# A nanobody against a PEP-CTERM protein, position by position

The surface covered by this nanobody was made mostly of loops, with a few short stretches of strand. It offered leucines and aromatic rings to pack against, interspersed with acidic side chains and backbone groups available for hydrogen bonds. It belonged to a PEP-CTERM sorting domain-containing protein from Sphaerotilaceae.

Target sequence: MKHRHLLAAGLLSLAGLTSAQAAVVNLAANGNWNDFLVGELLAVDGGLGWIDNSGEALSFSFTVAAGTVGRLTVVDAGFAGDVFSVVAKGVGLGNTSAVAVQGYAAAPDAGTDFDLALTTPAFSRGIYAFQAGTYSVSGLLVQSVLDDFGPLNSTVGALKLEVSAVPEPATVTLLLAGLGLAGAARRRRTQ

Starting nanobody: QVQLVESGGGLVQPGGSLRLSCAASGFAFMVFDMNWVRQPPGKGLEWVSGISGRDGTTTYADSVEGRFTIIRDNDKKMVYLQMTSLKTEDTAVYYCARYPNYRGEGTLGHEGQGTQVTVSS

All structures and binding effects described here came from computation, with no laboratory measurement. Each candidate was made from, and compared with, the parent sequence, meaning the best design up to that point. Residues are numbered sequentially along each chain, without an antibody numbering scheme, and every mutation was in the binder.

## The framework after CDR3

The first candidate combined G104->S and E105->R, and gave a large predicted gain. The glycine had made no steady contact, whereas the serine packed against target Y104 and hydrogen-bonded to target D147, a natural partner for a hydroxyl. Position 105 gave up its packing on target F149.

The binder also shifted: its R103 formed a salt bridge with D147 and its P100 settled against target Y104 and L152, while its V31 and Y99 left target S154 and Y104, respectively. The new bonds to D147 plausibly helped, although neither mutation was tested alone. Both were carried forward.

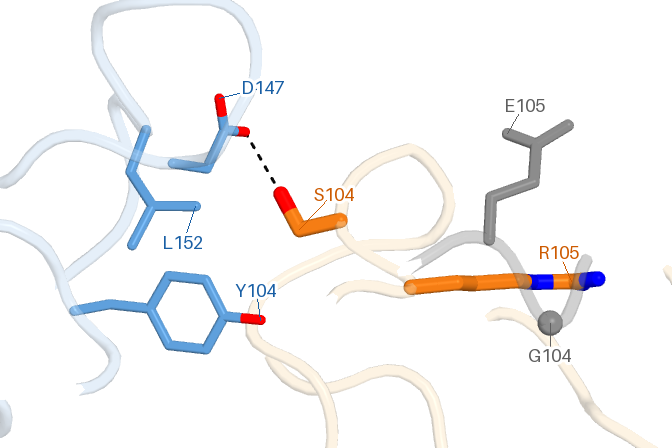
G104->S and E105->R near target Y104, D147 and L152, with the old binder laid onto the new pose, old side chains gray, new ones orange and target residues blue. Throughout, dashed lines are the polar contacts of just the one model drawn; the text goes by what most predictions agree on, which may be fewer bonds.

Pairing R54->Y in CDR2 with the reversal S104->G scored far below the parent sequence. Tyrosine kept the packing against target L41 and L42 but lacked arginine's hydrogen bond to the L41 backbone. Glycine lost the serine's contacts, the pose moved, and the bridge from binder R103 to target D147 broke. This fitted a useful role for serine, though the tyrosine may have contributed to the loss.

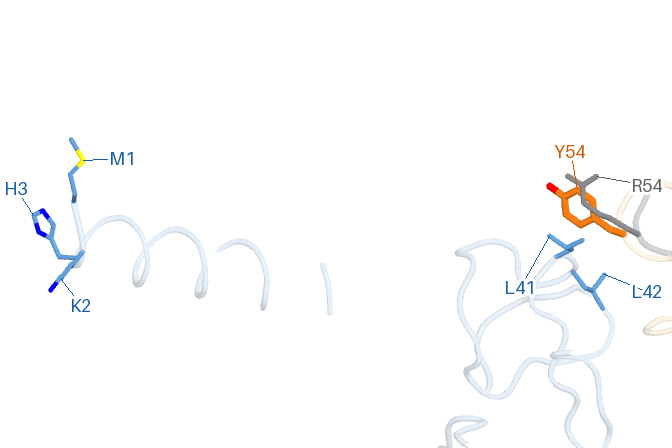
R54->Y beside target L41 and L42.

## CDR1 and its neighboring loops

F27->L, on its own, produced a large predicted loss. Both side chains only grazed target G111 and T112, so direct contacts did not explain it. Binder R103 again lost its salt bridge, suggesting that the phenylalanine might support the binder's shape and influence contacts farther away.

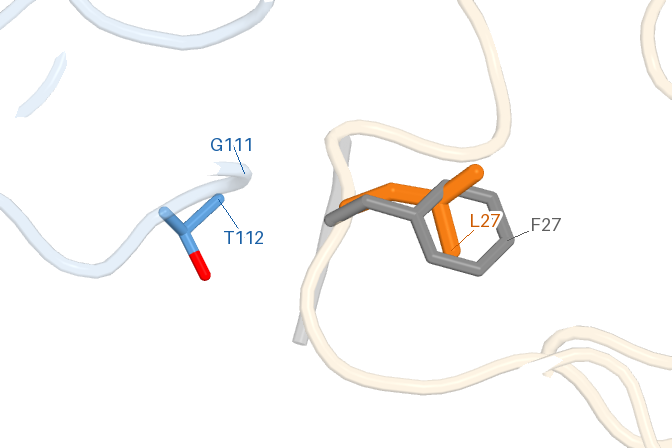
F27->L next to target G111 and T112.

A candidate carrying G26->D, F27->M and G53->R also scored far below the parent sequence. The backbone of G26 had hydrogen-bonded to target T112, which the aspartate hardly reached. Positions 27 and 53 lost their faint contacts, and in the shifted pose binder M30 left target L37 and the R103 bridge opened. Losing the backbone bonds was one possible cause among several.

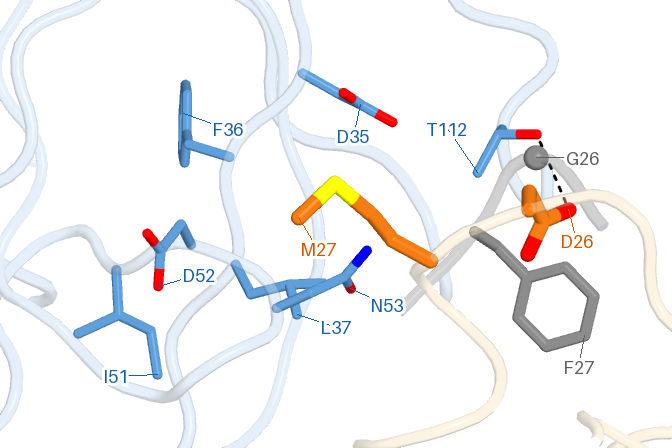
G26->D and F27->M, with the old binder laid onto the new pose, near target L37, N53 and T112.

Together, G26->Y, V31->L and P100->Y brought a predicted loss. Y26 preserved the backbone bonds to target T112, so those did not require glycine. Position 31 traded target L37 and L42 for T155, while position 100 kept target F79 and L152 but exchanged Y104 for S154. Both trades replaced larger hydrophobic partners with small polar ones, which may have made for poorer packing.

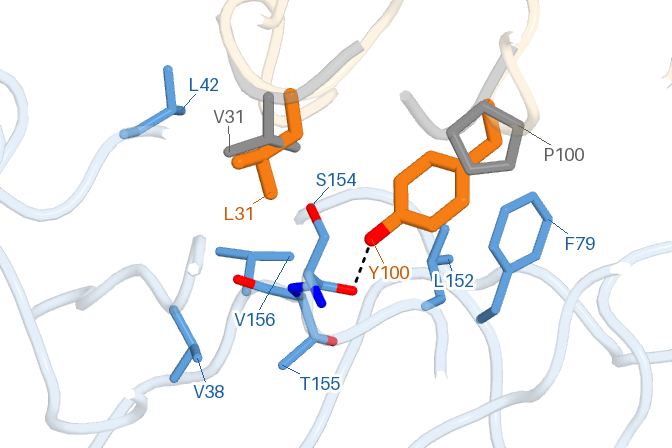
V31->L and P100->Y among target L42, F79, L152, S154 and T155.

V31->F, R103->H and G106->W led to a large predicted loss. In the parent sequence, V31 had rested on target L37 and L42, R103 had bonded to target D147 and the P151 backbone, and the G106 backbone had bonded to target Y104. The candidate could not be placed reliably, so crowding by the new rings was only a guess.

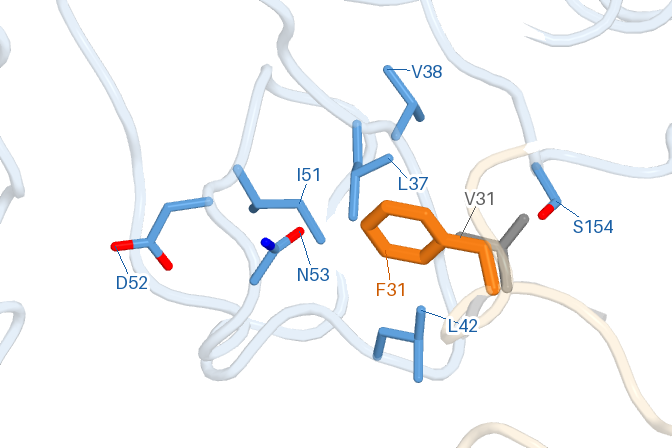
V31->F, laid onto the parent sequence's pose, near target L37, L42 and N53.

## CDR2 and the target's leucine pair

The single mutation R54->F scored above the parent sequence and was kept. Phenylalanine gave up the hydrogen bond to the backbone of target L41 but still packed against L41 and L42, and binder N101 gained contact with target L152. A nonpolar ring probably suited the two leucines better than a charged side chain did.

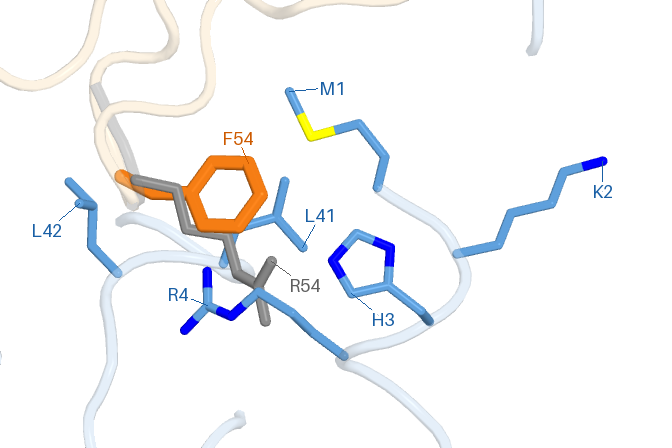
R54->F alongside target L41 and L42.

Next door, D55->R caused a large predicted loss. Neither residue touched the target steadily, yet the pose shifted and binder P100 came away from target F79. The charge reversal may have acted indirectly, but the contacts did not show how.

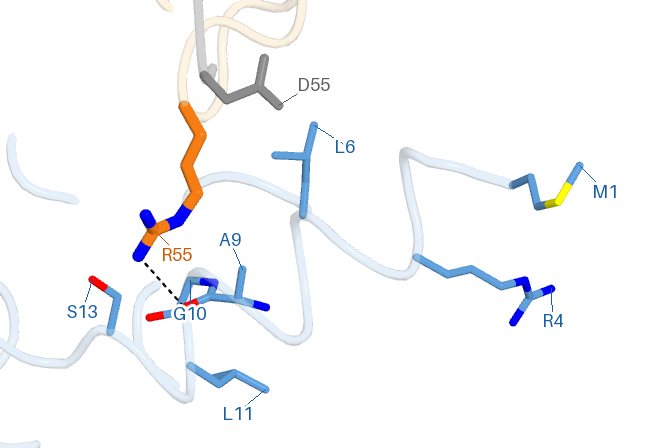
D55->R with target M1, R4 and L6.

## Around target F79 and D109

With F32->L, the candidate scored far below the parent sequence. F32 had packed against target F79, and the leucine version had no dependable pose. Since leucine is also hydrophobic, the size or flat face of the ring likely mattered.

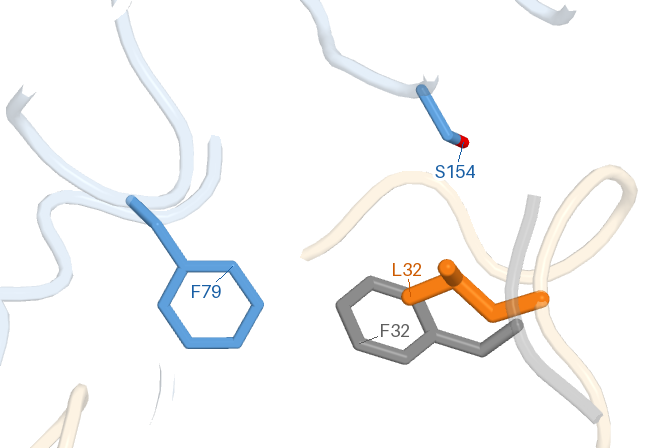
F32->L, laid onto the parent sequence's pose, beside target F79 and S154.

Combining F32->Y, G53->R and R98->P likewise gave a large predicted loss, and left the binder's placement uncertain. The mutations added a hydroxyl to the ring facing target F79, put bulk where glycine had brushed target L42, and removed the charge that paired with target D109. Any of these could have been responsible.

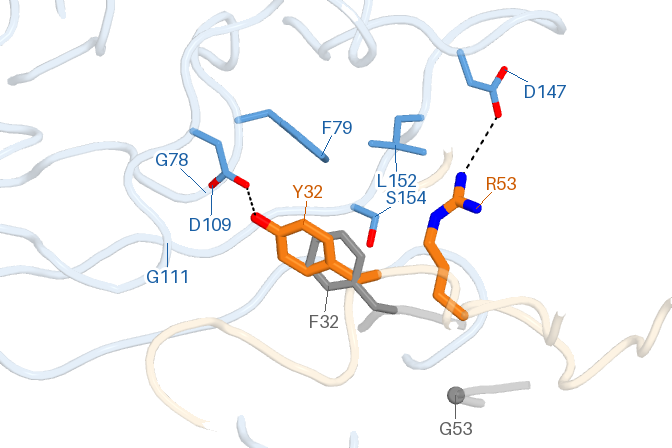
F32->Y and G53->R with target F79, D109 and L152.

R98->K, which preserved the positive charge, scored far below the parent sequence. Lysine still formed the salt bridge with target D109, and the backbone of binder V31 gained a hydrogen bond to target S154. However, binder N101 lost target D147 and L152, and binder Y102 lost target L41. Arginine's longer reach and broad charged tip may have held CDR3 in a way lysine could not.

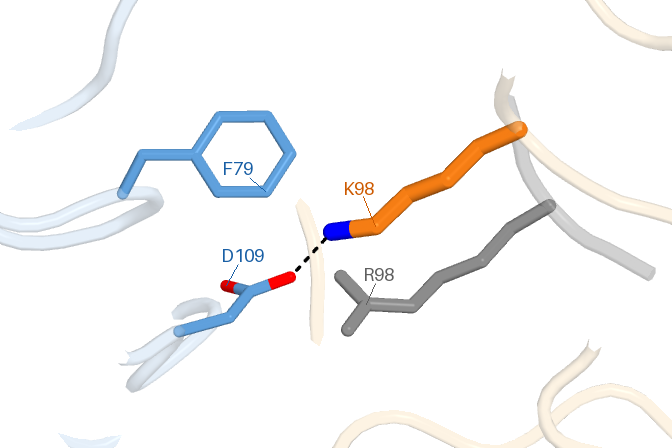
R98->K near target F79 and D109.

## Across the three CDRs

A large predicted loss followed from F27->Q, F54->Y and D55->E. Of the original residues, only F54 had packed firmly on the target, against L41 and L42. No trustworthy pose emerged, so the cause stayed unclear, although every candidate that replaced F27 had fared badly.

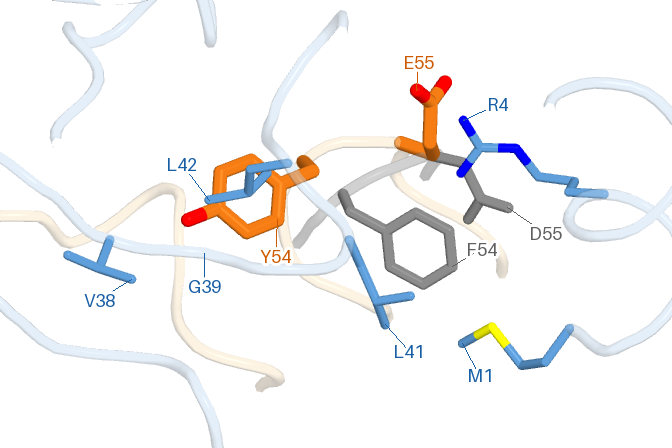
F54->Y and D55->E, laid onto the parent sequence's pose, near target L41 and L42.

V31->I, N101->G and Y102->S yielded a predicted gain, and all three entered the parent sequence. Isoleucine kept target L37 and exchanged L42 for T155, whereas the earlier leucine had lost L37 too. G101 gave up a hydrogen bond to target D147 and only skimmed L152, while S102 retained little of tyrosine's contact with target L41. Binder Y99, meanwhile, returned to target Y104. Smaller residues may have let CDR3 settle more comfortably, but no single mutation could take the credit.

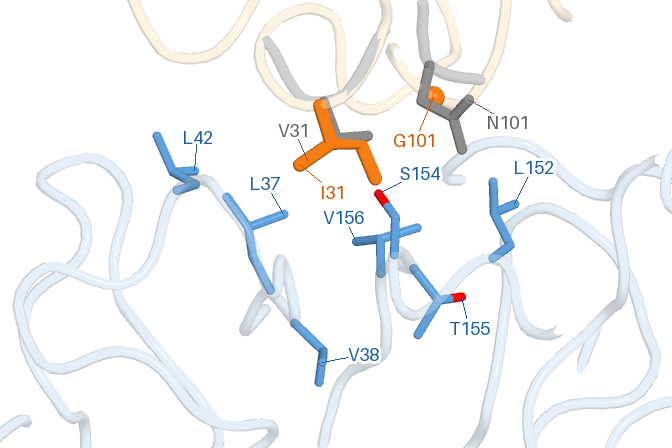
V31->I and N101->G among target L37, L42, L152 and T155.

P100->V scored far below this new parent sequence. Proline had nestled against target F79, Y104 and L152. Valine missed Y104, and binder R103 also lost its packing on target F149. Proline's ring probably supplied both a compact nonpolar surface and a backbone constraint that valine lacked.

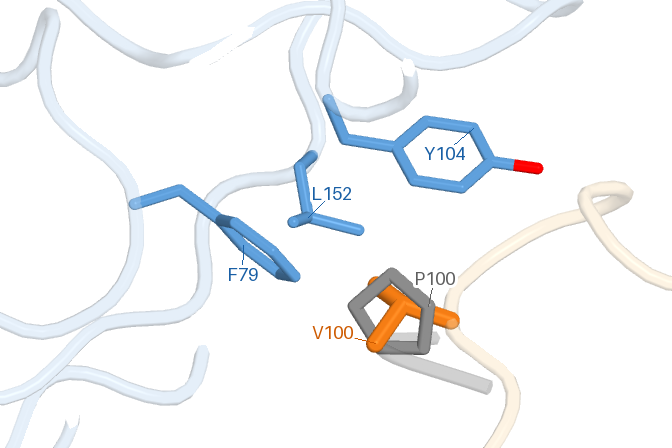
P100->V amid target F79, Y104 and L152.

The pair M30->W and P100->K resulted in a large predicted loss, with no reliable pose to inspect. Flexible M30 had lain against target L37, L42 and N53, where a rigid tryptophan might not fit. Lysine, for its part, brought a charge to the position facing proline's hydrophobic partners. The two effects could not be separated.

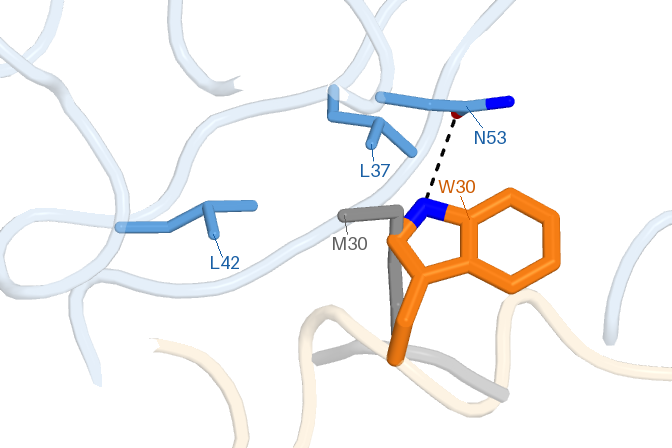
M30->W beside target L37, L42 and N53.

## CDR3 and the target's acidic loops

Reversing a charge with R98->D scored far below the parent sequence. Arginine had paired with target D109, which an aspartate would be expected to repel, though the complex was too uncertain to confirm this. Taken with the lysine result, it suggested that both charge and shape mattered here.

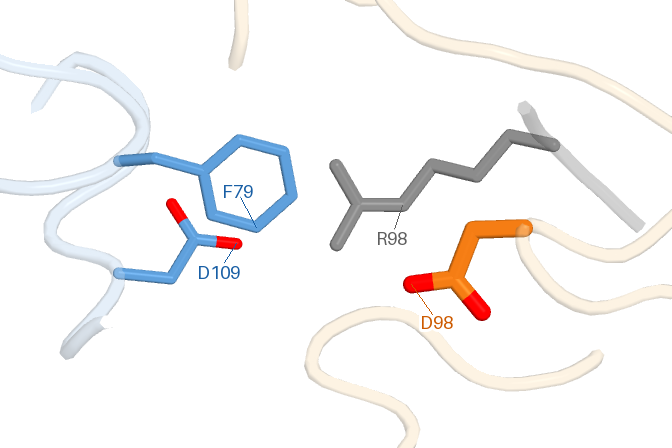
R98->D near target F79 and D109.

S102->K scored about level with the parent sequence and was not kept. Where serine had scarcely met target L41, lysine packed against it and formed a salt bridge with target E40. The cost of ordering a long side chain and displacing water may have offset these contacts.

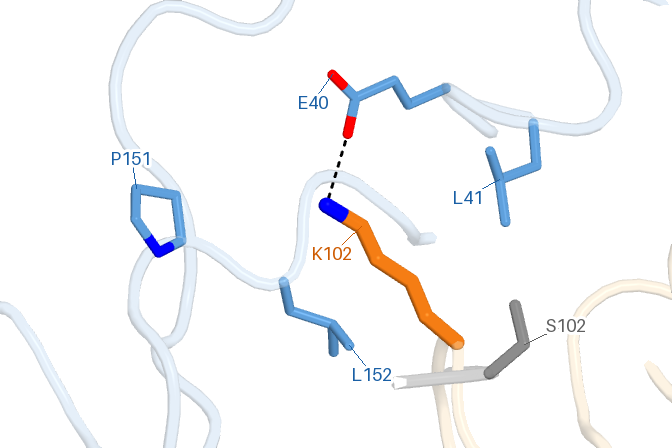
S102->K next to target E40 and L41.

R103->F left the prediction essentially unchanged, so the parent sequence stood. Arginine had packed on target F149 and hydrogen-bonded to the P151 backbone, whereas phenylalanine found no lasting partner. Binder R105 took over the contact with F149, perhaps compensating.

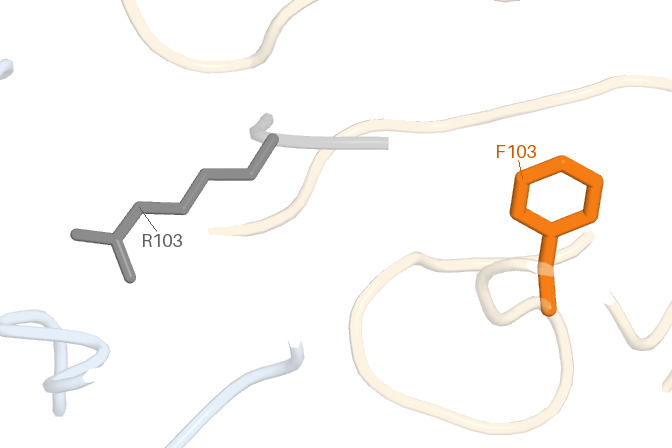
R103->F, with the old binder laid onto the new pose and no target residue close enough to draw.

## What this target wanted from a binder

The best design overall carried V31->I, R54->F, N101->G, Y102->S, G104->S and E105->R. It scored far above the start, and its interface was predicted with confidence.

Final sequence: QVQLVESGGGLVQPGGSLRLSCAASGFAFMIFDMNWVRQPPGKGLEWVSGISGFDGTTTYADSVEGRFTIIRDNDKKMVYLQMTSLKTEDTAVYYCARYPGSRSRGTLGHEGQGTQVTVSS

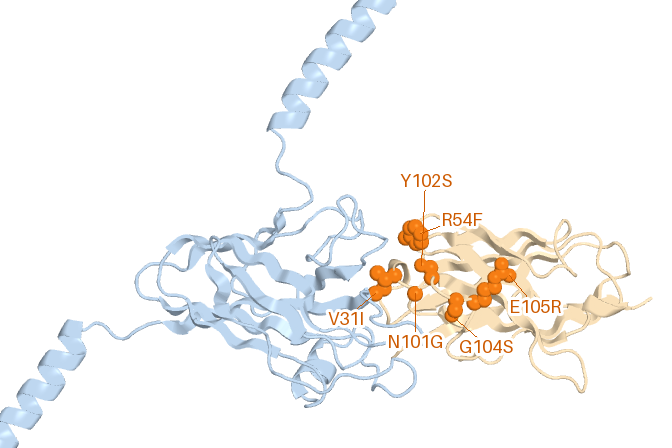
The whole final complex, with the target pale blue, the binder pale orange and side chains that differ from the start as orange spheres.

The predictions favored close hydrophobic packing on two patches. Around target F79, Y104 and L152, the binder used F32, Y99, P100 and L108, and even nonpolar replacements for the phenylalanine or proline were costly. Along target L37, L41 and L42, it used a flexible methionine at 30, a beta-branched residue at 31 and phenylalanine at 54, with A28 resting on target V156.

The favored polar anchors were arginine at 98, facing target D109, and the backbone of position 26, bonded to target T112. Serine at 104 was also part of the preferred design, although its effect was never isolated. Positions 102 and 103 were more forgiving: adding a salt bridge or giving up a hydrogen bond there made little difference.

The predictions argued against replacing R98, even with lysine, against exchanging the rings at 32 and 100 for open-chain side chains, and against treating F27 or D55 as free to change simply because they made little contact with the target.